Variants of a minibinder against a DUF1579 protein

The target is a DUF1579 domain-containing protein from Actinomycetes.

Target sequence: MPASDFDFLIGTWDVEHDRLADTLGPPDGPRLRFRSRVTVQHILDGLGTADETRGTLADGSDFVGFSLRLFNPATDEWAIWWASKSRPGVLDDPVRGRFVDGRGTFVGAAEAGGRAFLARFHWIETGSAHPVWEQDFSFDGGATWEPVNWRMVHTRVDSQ

Starting binder: SAEEELAEVNRLLALLRDYRAQIRALGDTDEEAREALALAESAISMAKRNRRDVRNGHSLRESSFGYGNDNEEVVRALRREVEELKERKRRR

Co-folded model of the target and the binder:
Amino acid sequence: MPASDFDFLIGTWDVEHDRLADTLGPPDGPRLRFRSRVTVQHILDGLGTADETRGTLADGSDFVGFSLRLFNPATDEWAIWWASKSRPGVLDDPVRGRFVDGRGTFVGAAEAGGRAFLARFHWIETGSAHPVWEQDFSFDGGATWEPVNWRMVHTRVDSQ
Amino acid sequence: SAEEELAEVNRLLALLRDYRAQIRALGDTDEEAREALALAESAISMAKRNRRDVRNGHSLRESSFGYGNDNEEVVRALRREVEELKERKRRR
């Protein structure tokens, strides 16, 4: 059932992040490496998932992000939204797509400072102990894609 | 407002330039110091782009994109690196 596509992600995870500091800048620029913890839950009787990821920074301040994933049975597609504490009151436009052969690919139109581009999420290794999320951008309508600018590697938290 | 956003970006640029100056004044040339300086330069470049965008009529809060394109995580990482470098100097 496509509505169960994100069942692998339900639960609590430690997340290792590797992100270009400037996702709109040179692909060989500095990277931020940090960790967060997330608990992913079913919502809407399994028609969606929601989670809040929370990072621990050395100075005690927090990174907080929210993900909402909604399945549309009429189209057999997911839509995925992001919001963060650093942009209060704002919900990003969604990316949309589906899983094919265990790989999820979700694309959306994005804009920053009047510059249009495409954002793409990948969910891979979803049957493994360490599911991976990756992001890349296209500035030419999807003809070519820049290197991955943000990667999250998940390790399940043992509840025993 | 655009006026408020420009003021905020200009304050951020002053802070980031001060961090860059602090890193340079410490005089370290090892990998950690080079990484901190590169991060400072990247943060300054991001802030300058944000200032240009606001000057061109694009609100930073109304952008449809936030997939890691805000400065807060970068500024926090930079503040941590600067503090660590300063602690190293105190121990020398």

Every structure and outcome here reflects a computed view of the interface, not a laboratory measurement.

In round 1, p.Leu39Asn, p.Arg76Tyr and p.Arg80Ile together are predicted to disfavor binding. Asn39 keeps target Pro30 but loses Leu32. Tyr76 lies against target Ala58 and Asp59, giving up the arginine's hydrogen bonds to Ser61 and the Asp62 backbone, while Ile80 lets go of Ala58. Any of these losses could matter, and the starting design remains the current lead.

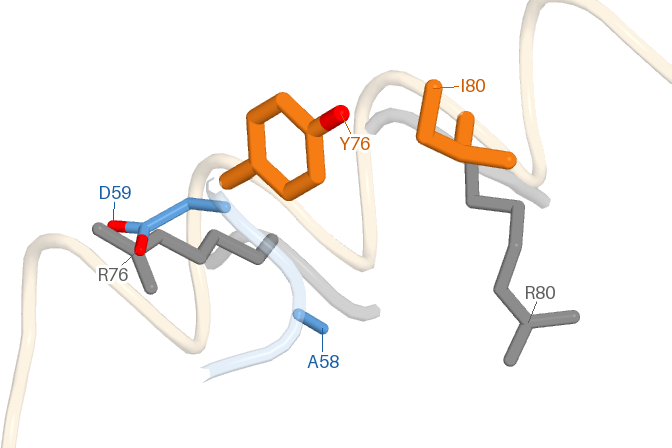
Changes p.Arg76Tyr and p.Arg80Ile, with the old binder laid onto the new pose, old side chains gray, new ones orange, and target Ala58 and Asp59 blue. Throughout, dashed lines are the polar contacts of just the one model drawn; the text follows the consensus of the predictions, so the two can differ.

Round 2 puts p.Glu73Phe on the binder, and predicted affinity rises. On helix 3, the glutamate met only target Phe63, whereas the ring also reaches Arg19, Leu32, Phe34 and Leu57. Covering this largely hydrophobic patch probably explains the gain, and the change is kept.

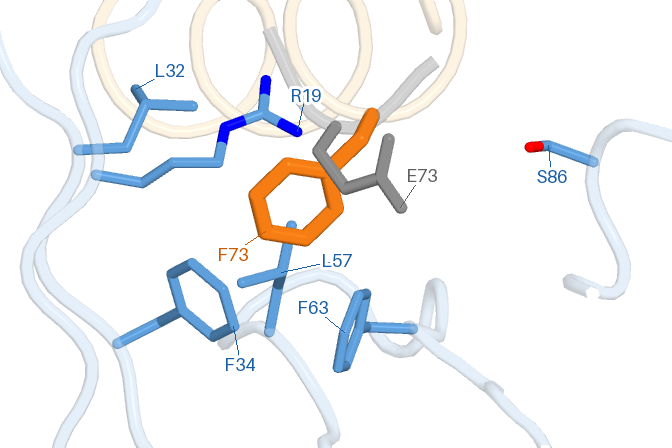
Change p.Glu73Phe among target Arg19, Leu32, Phe34, Leu57 and Phe63.

In round 3, the modelled effect of p.Arg80Val is better target engagement. This helix 3 position moves its contact from target Ala58 to Asp59. A compact side chain may sit more easily against that loop, though the contacts hardly settle why. Val80 carries forward.

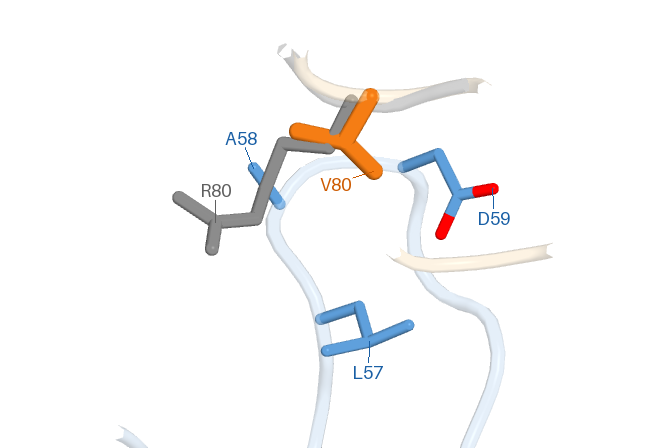
Change p.Arg80Val beside target Leu57, Ala58 and Asp59.

Taken together, p.Ser42Val, p.Arg49Ile and p.Asn69Leu in round 4 are predicted to disfavor binding strongly. In the current lead, Ser42 meets target Pro30, Arg49 forms a salt bridge with target Asp22, and both Arg49 and Asn69 touch target Leu24. The variant cannot be placed reliably and is dropped. Removing the bridging charge is a plausible cause, but it is not isolated.

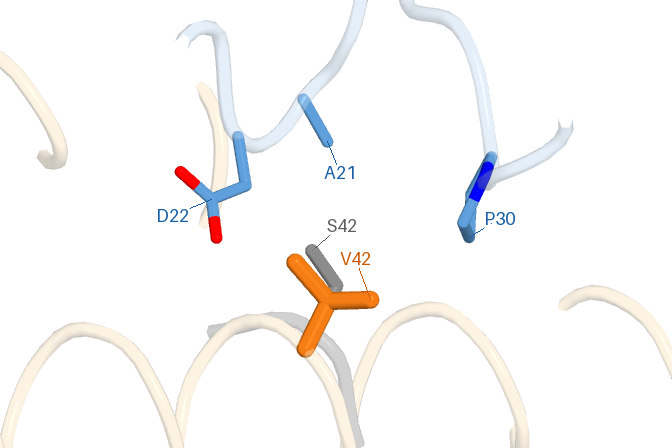
Change p.Ser42Val with target Ala21, Asp22 and Pro30.

Round 5 introduces p.Arg61Lys, and predicted affinity matches the current lead. The binder's loop arginine hydrogen-bonds to the backbone of target Pro88 and, through its own backbone, to Arg87. Lysine only grazes target Arg87 and Val90, suggesting those bonds add little. Arg61 stays.

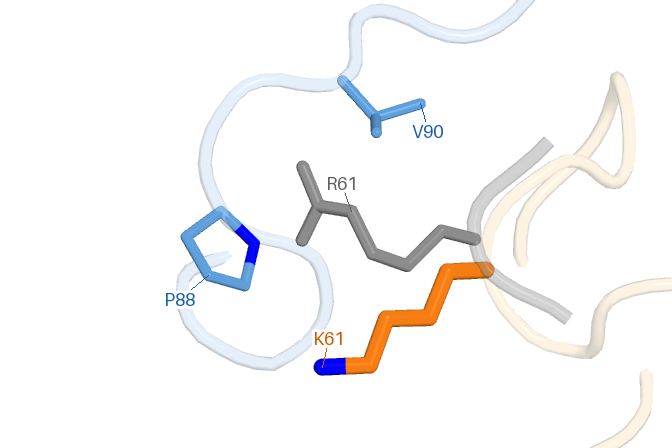
Change p.Arg61Lys near target Pro88 and Val90.

In round 6, the combined effect of p.His58Tyr, p.Tyr67Phe and p.Phe73Glu is reduced predicted engagement. Tyr58 meets target Gly113 and Gly114 as histidine did. Phe67 stays among target Trp82, Phe121 and Trp150 but loses Trp133 and Met152, and its backbone hydrogen bond moves from Asp92 to Gln135. Glu73 trades target Leu32 and Phe34 for a salt bridge with Arg19. Lost nonpolar contact may be the cost, and none of the changes is kept.

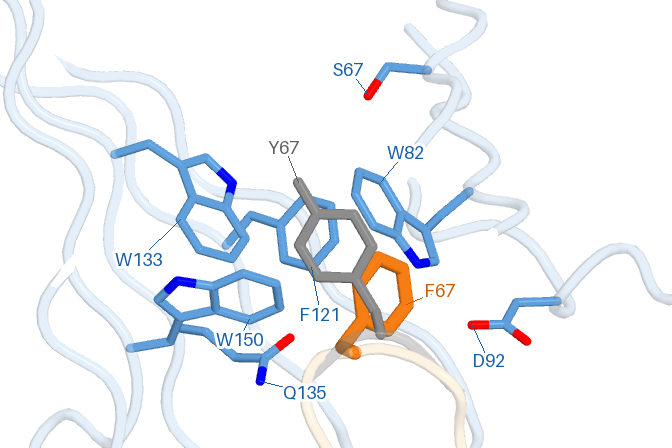
Change p.Tyr67Phe among target Trp82, Asp92, Phe121, Trp133, Gln135 and Trp150.

As a pair, p.Arg49Val and p.Glu62Asn in round 7 are expected to weaken binding sharply. Binder Glu62 had no consistent partner, whereas Arg49 on helix 2 engaged target Asp22 and Leu24. No dependable binding geometry emerges, and the pair is dropped. Suspicion again falls on position 49, since valine has neither the reach nor the charge of arginine.

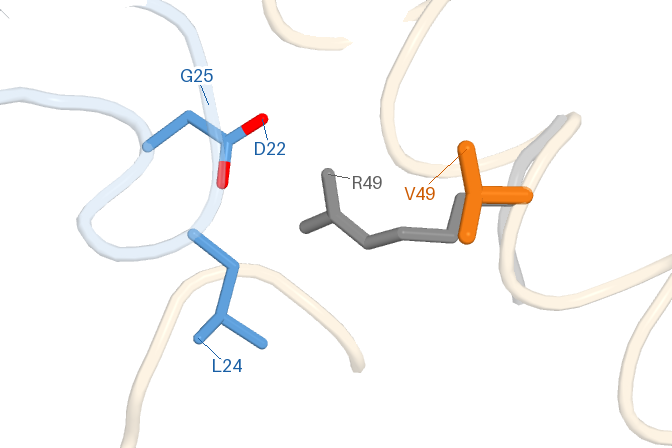
Change p.Arg49Val, with the variant laid onto the earlier design's pose, near target Asp22, Leu24 and Gly25.

Round 8 brings p.Ser42Thr and p.Arg76Ser, and predicted affinity increases. Thr42 keeps the contact with target Pro30. Ser76 leaves target Ser61 and Asp62 for Leu57 and Asp59, hydrogen-bonding to the Asp59 side chain and the backbones of Ala58 and Asp59. A short hydroxyl side chain seems well suited to this loop, although the credit cannot be divided. Both changes carry forward.

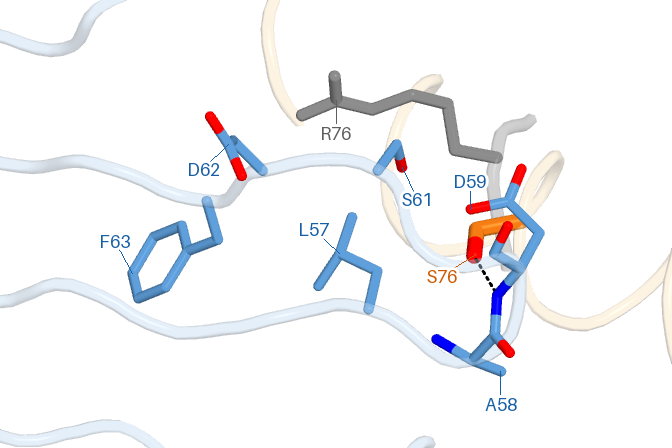
Change p.Arg76Ser beside target Leu57, Ala58, Asp59, Ser61 and Asp62.

In round 9, p.Tyr67Phe, p.Asn69Leu and p.Phe73Glu leave modelled engagement comparable to the current lead. Tyr67 in that lead has shifted to target Leu24, while Phe67 sits among Trp82, Phe121, Trp133, Trp150 and Met152. Leu69 takes up target Leu24, where asparagine only brushed Arg19. Glu73 keeps the ring's neighbors and adds a salt bridge to target Arg19. The added contacts bring no evident net benefit, and the lead stands.

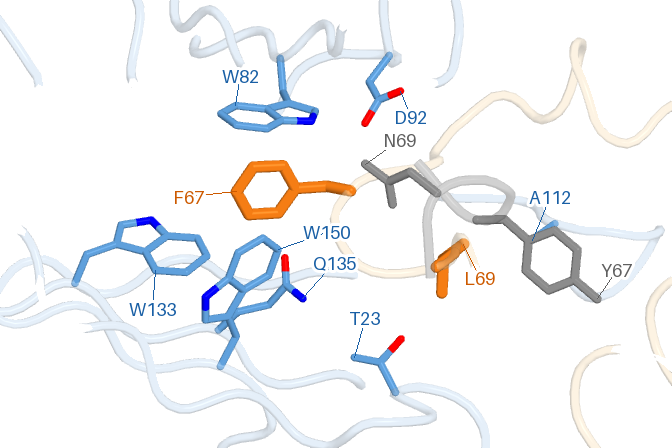
Changes p.Tyr67Phe and p.Asn69Leu, with the old binder laid onto the new pose, near target Thr23, Trp82, Asp92, Trp133 and Trp150.

Taken as a set, p.Leu16Ala, p.Asp70Gln and p.Phe73Glu in round 10 are predicted to favor binding. Position 16, on helix 1, has no lasting target contact either way. Asp70 scarcely reached target Arg19, whereas the longer, neutral Gln70 hydrogen-bonds to the side chain and backbone of Thr23. Glu73 loses target Phe34 and Phe63, keeps Leu57 and pairs with the charge of Arg19. The new polar contacts may make up for the ring, but no change is isolated. All three are kept.

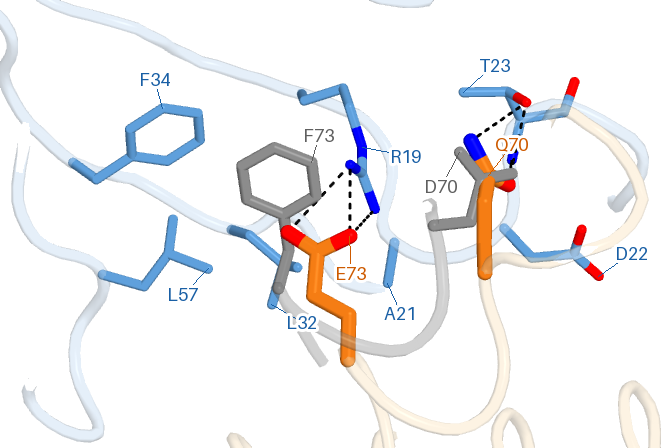
Changes p.Phe73Glu and p.Asp70Gln with target Arg19, Thr23, Phe34 and Leu57.

Round 11 places p.Ser76Asn on the binder, and computed affinity is about level. Asparagine, also small and polar, preserves the hydrogen bond to target Asp59. Binder Arg79 gains a salt bridge to the same aspartate without apparent benefit, and Ser76 stays.

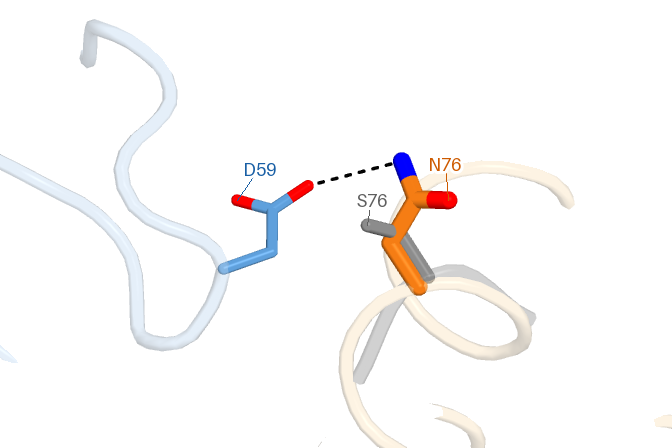
Change p.Ser76Asn beside target Asp59.

In round 12, p.Leu39Phe and p.Asp53Pro have little effect on predicted engagement. Phe39 adds target Leu32 to its Pro30 contact, and Pro53 meets target Gly113 as aspartate did. Proline could strain helix 2 and cancel a gain from the ring, or both changes may be neutral. Neither is kept.

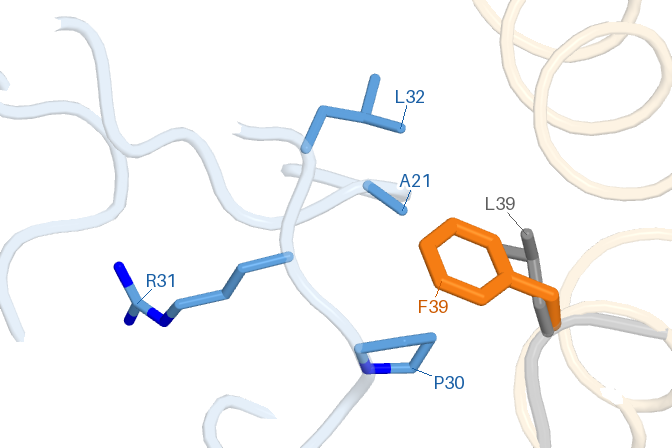
Change p.Leu39Phe near target Ala21, Pro30, Arg31 and Leu32.

On its own, p.Glu73Val in round 13 is predicted to be binding-neutral. Valine keeps target Leu57 but forfeits the Arg19 salt bridge, and binder Gln70 loses part of its hold on target Thr23. The bridge therefore looks dispensable, perhaps because a nonpolar side chain also suits this patch. Glu73 remains.

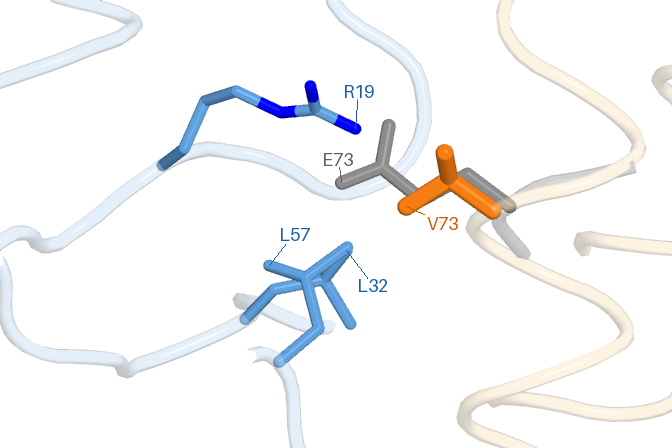
Change p.Glu73Val with target Arg19, Leu32 and Leu57.

Round 14 introduces p.Met46Tyr and p.Ala77Glu, and predicted affinity falls steeply. Met46 rested against target Asp22, and Ala77 lightly touched target Leu32. The variant has no trustworthy placement, so there are no new contacts to read. A rigid ring might crowd the Asp22 loop, or a carboxylate might sit poorly beside Leu32. Both changes are dropped.

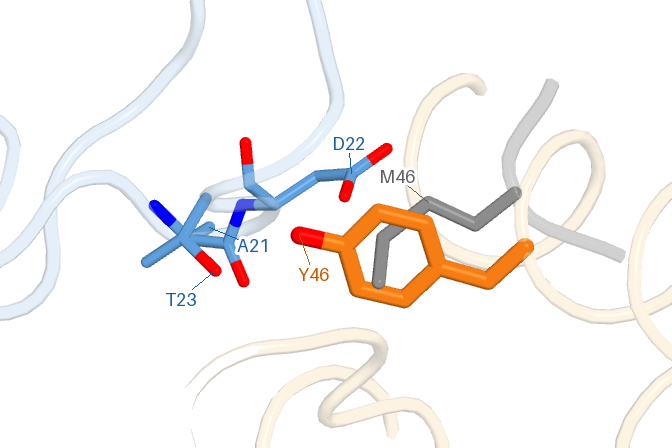
Change p.Met46Tyr near target Ala21, Asp22 and Thr23.

In round 15, modelled engagement with p.Asp53Gln and p.Tyr67Val is comparable to the current lead. Gln53 still meets target Gly113. Tyr67 contacted target Ala110, Phe117, Ala119 and Phe137 and hydrogen-bonded to Gln135, while valine reaches only Leu24 and Phe137. Binder Phe65 picks up Ala110 and Ala119, which may compensate. The lead is unchanged.

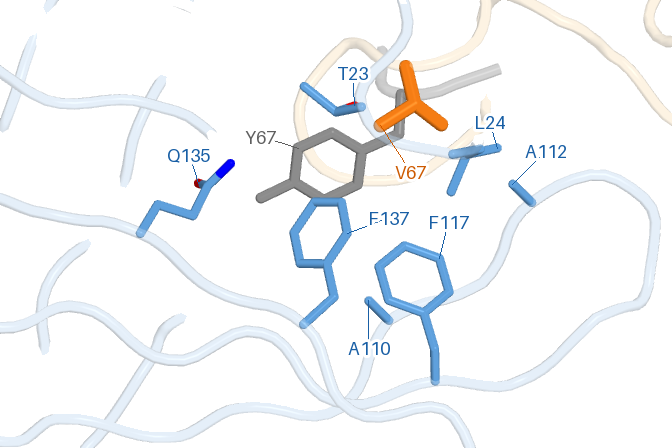
Change p.Tyr67Val among target Leu24, Ala110, Phe117, Gln135 and Phe137.

Taken alone, p.Arg61Glu in round 16 appears neutral for predicted binding. The backbone hydrogen bond to target Arg87 gives way to a glancing contact. Since even charge reversal is tolerated, this side chain probably contributes little. Arg61 is retained.

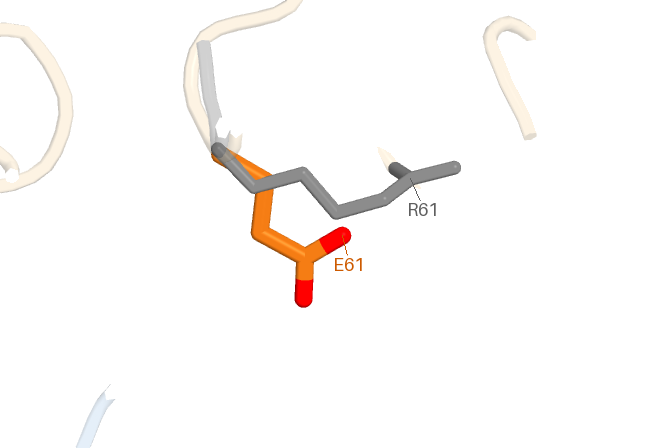
Change p.Arg61Glu, with no target residue close enough to be drawn.

The best design overall comes from round 10 and carries p.Leu16Ala, p.Ser42Thr, p.Asp70Gln, p.Arg76Ser and p.Arg80Val, with position 73 back at glutamate. It is predicted to bind far better than the start, and its interface is modelled with confidence.

Final binder: SAEEELAEVNRLLALARDYRAQIRALGDTDEEAREALALAETAISMAKRNRRDVRNGHSLRESSFGYGNQNEEVVSALRVEVEELKERKRRR

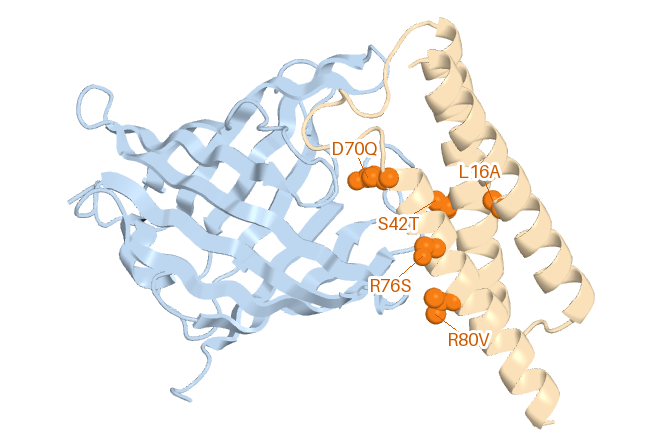
The whole final complex, with the target pale blue, the binder pale orange, and side chains that differ from the start as orange spheres.

The predictions favor a binder that engages this target through helices 2 and 3 and the loop between them. On helix 2, they favor Arg49 against target Asp22 and Leu24, flexible Met46 alongside, and Thr42 at target Pro30. In the loop, Ser64 and Phe65 make backbone hydrogen bonds to target Glu111 and Asp92, while Phe65 and Tyr67 cover nonpolar surface, although position 67 shifts between models and need not be aromatic.

On helix 3, the predictions favor a small polar residue at 76 and valine at 80 against target Asp59, with Gln70 reaching target Thr23. Position 73 accepts a hydrophobic side chain near target Leu57 or a glutamate paired with Arg19, though phenylalanine does better than glutamate where they are compared alone. Binder positions 53 and 61 look permissive. The changes to avoid, each seen only in combination, are chiefly replacing Arg49 with a branched hydrophobic residue and pairing Tyr46 with Glu77, and less severely, combining Asn39, Tyr76 and Ile80.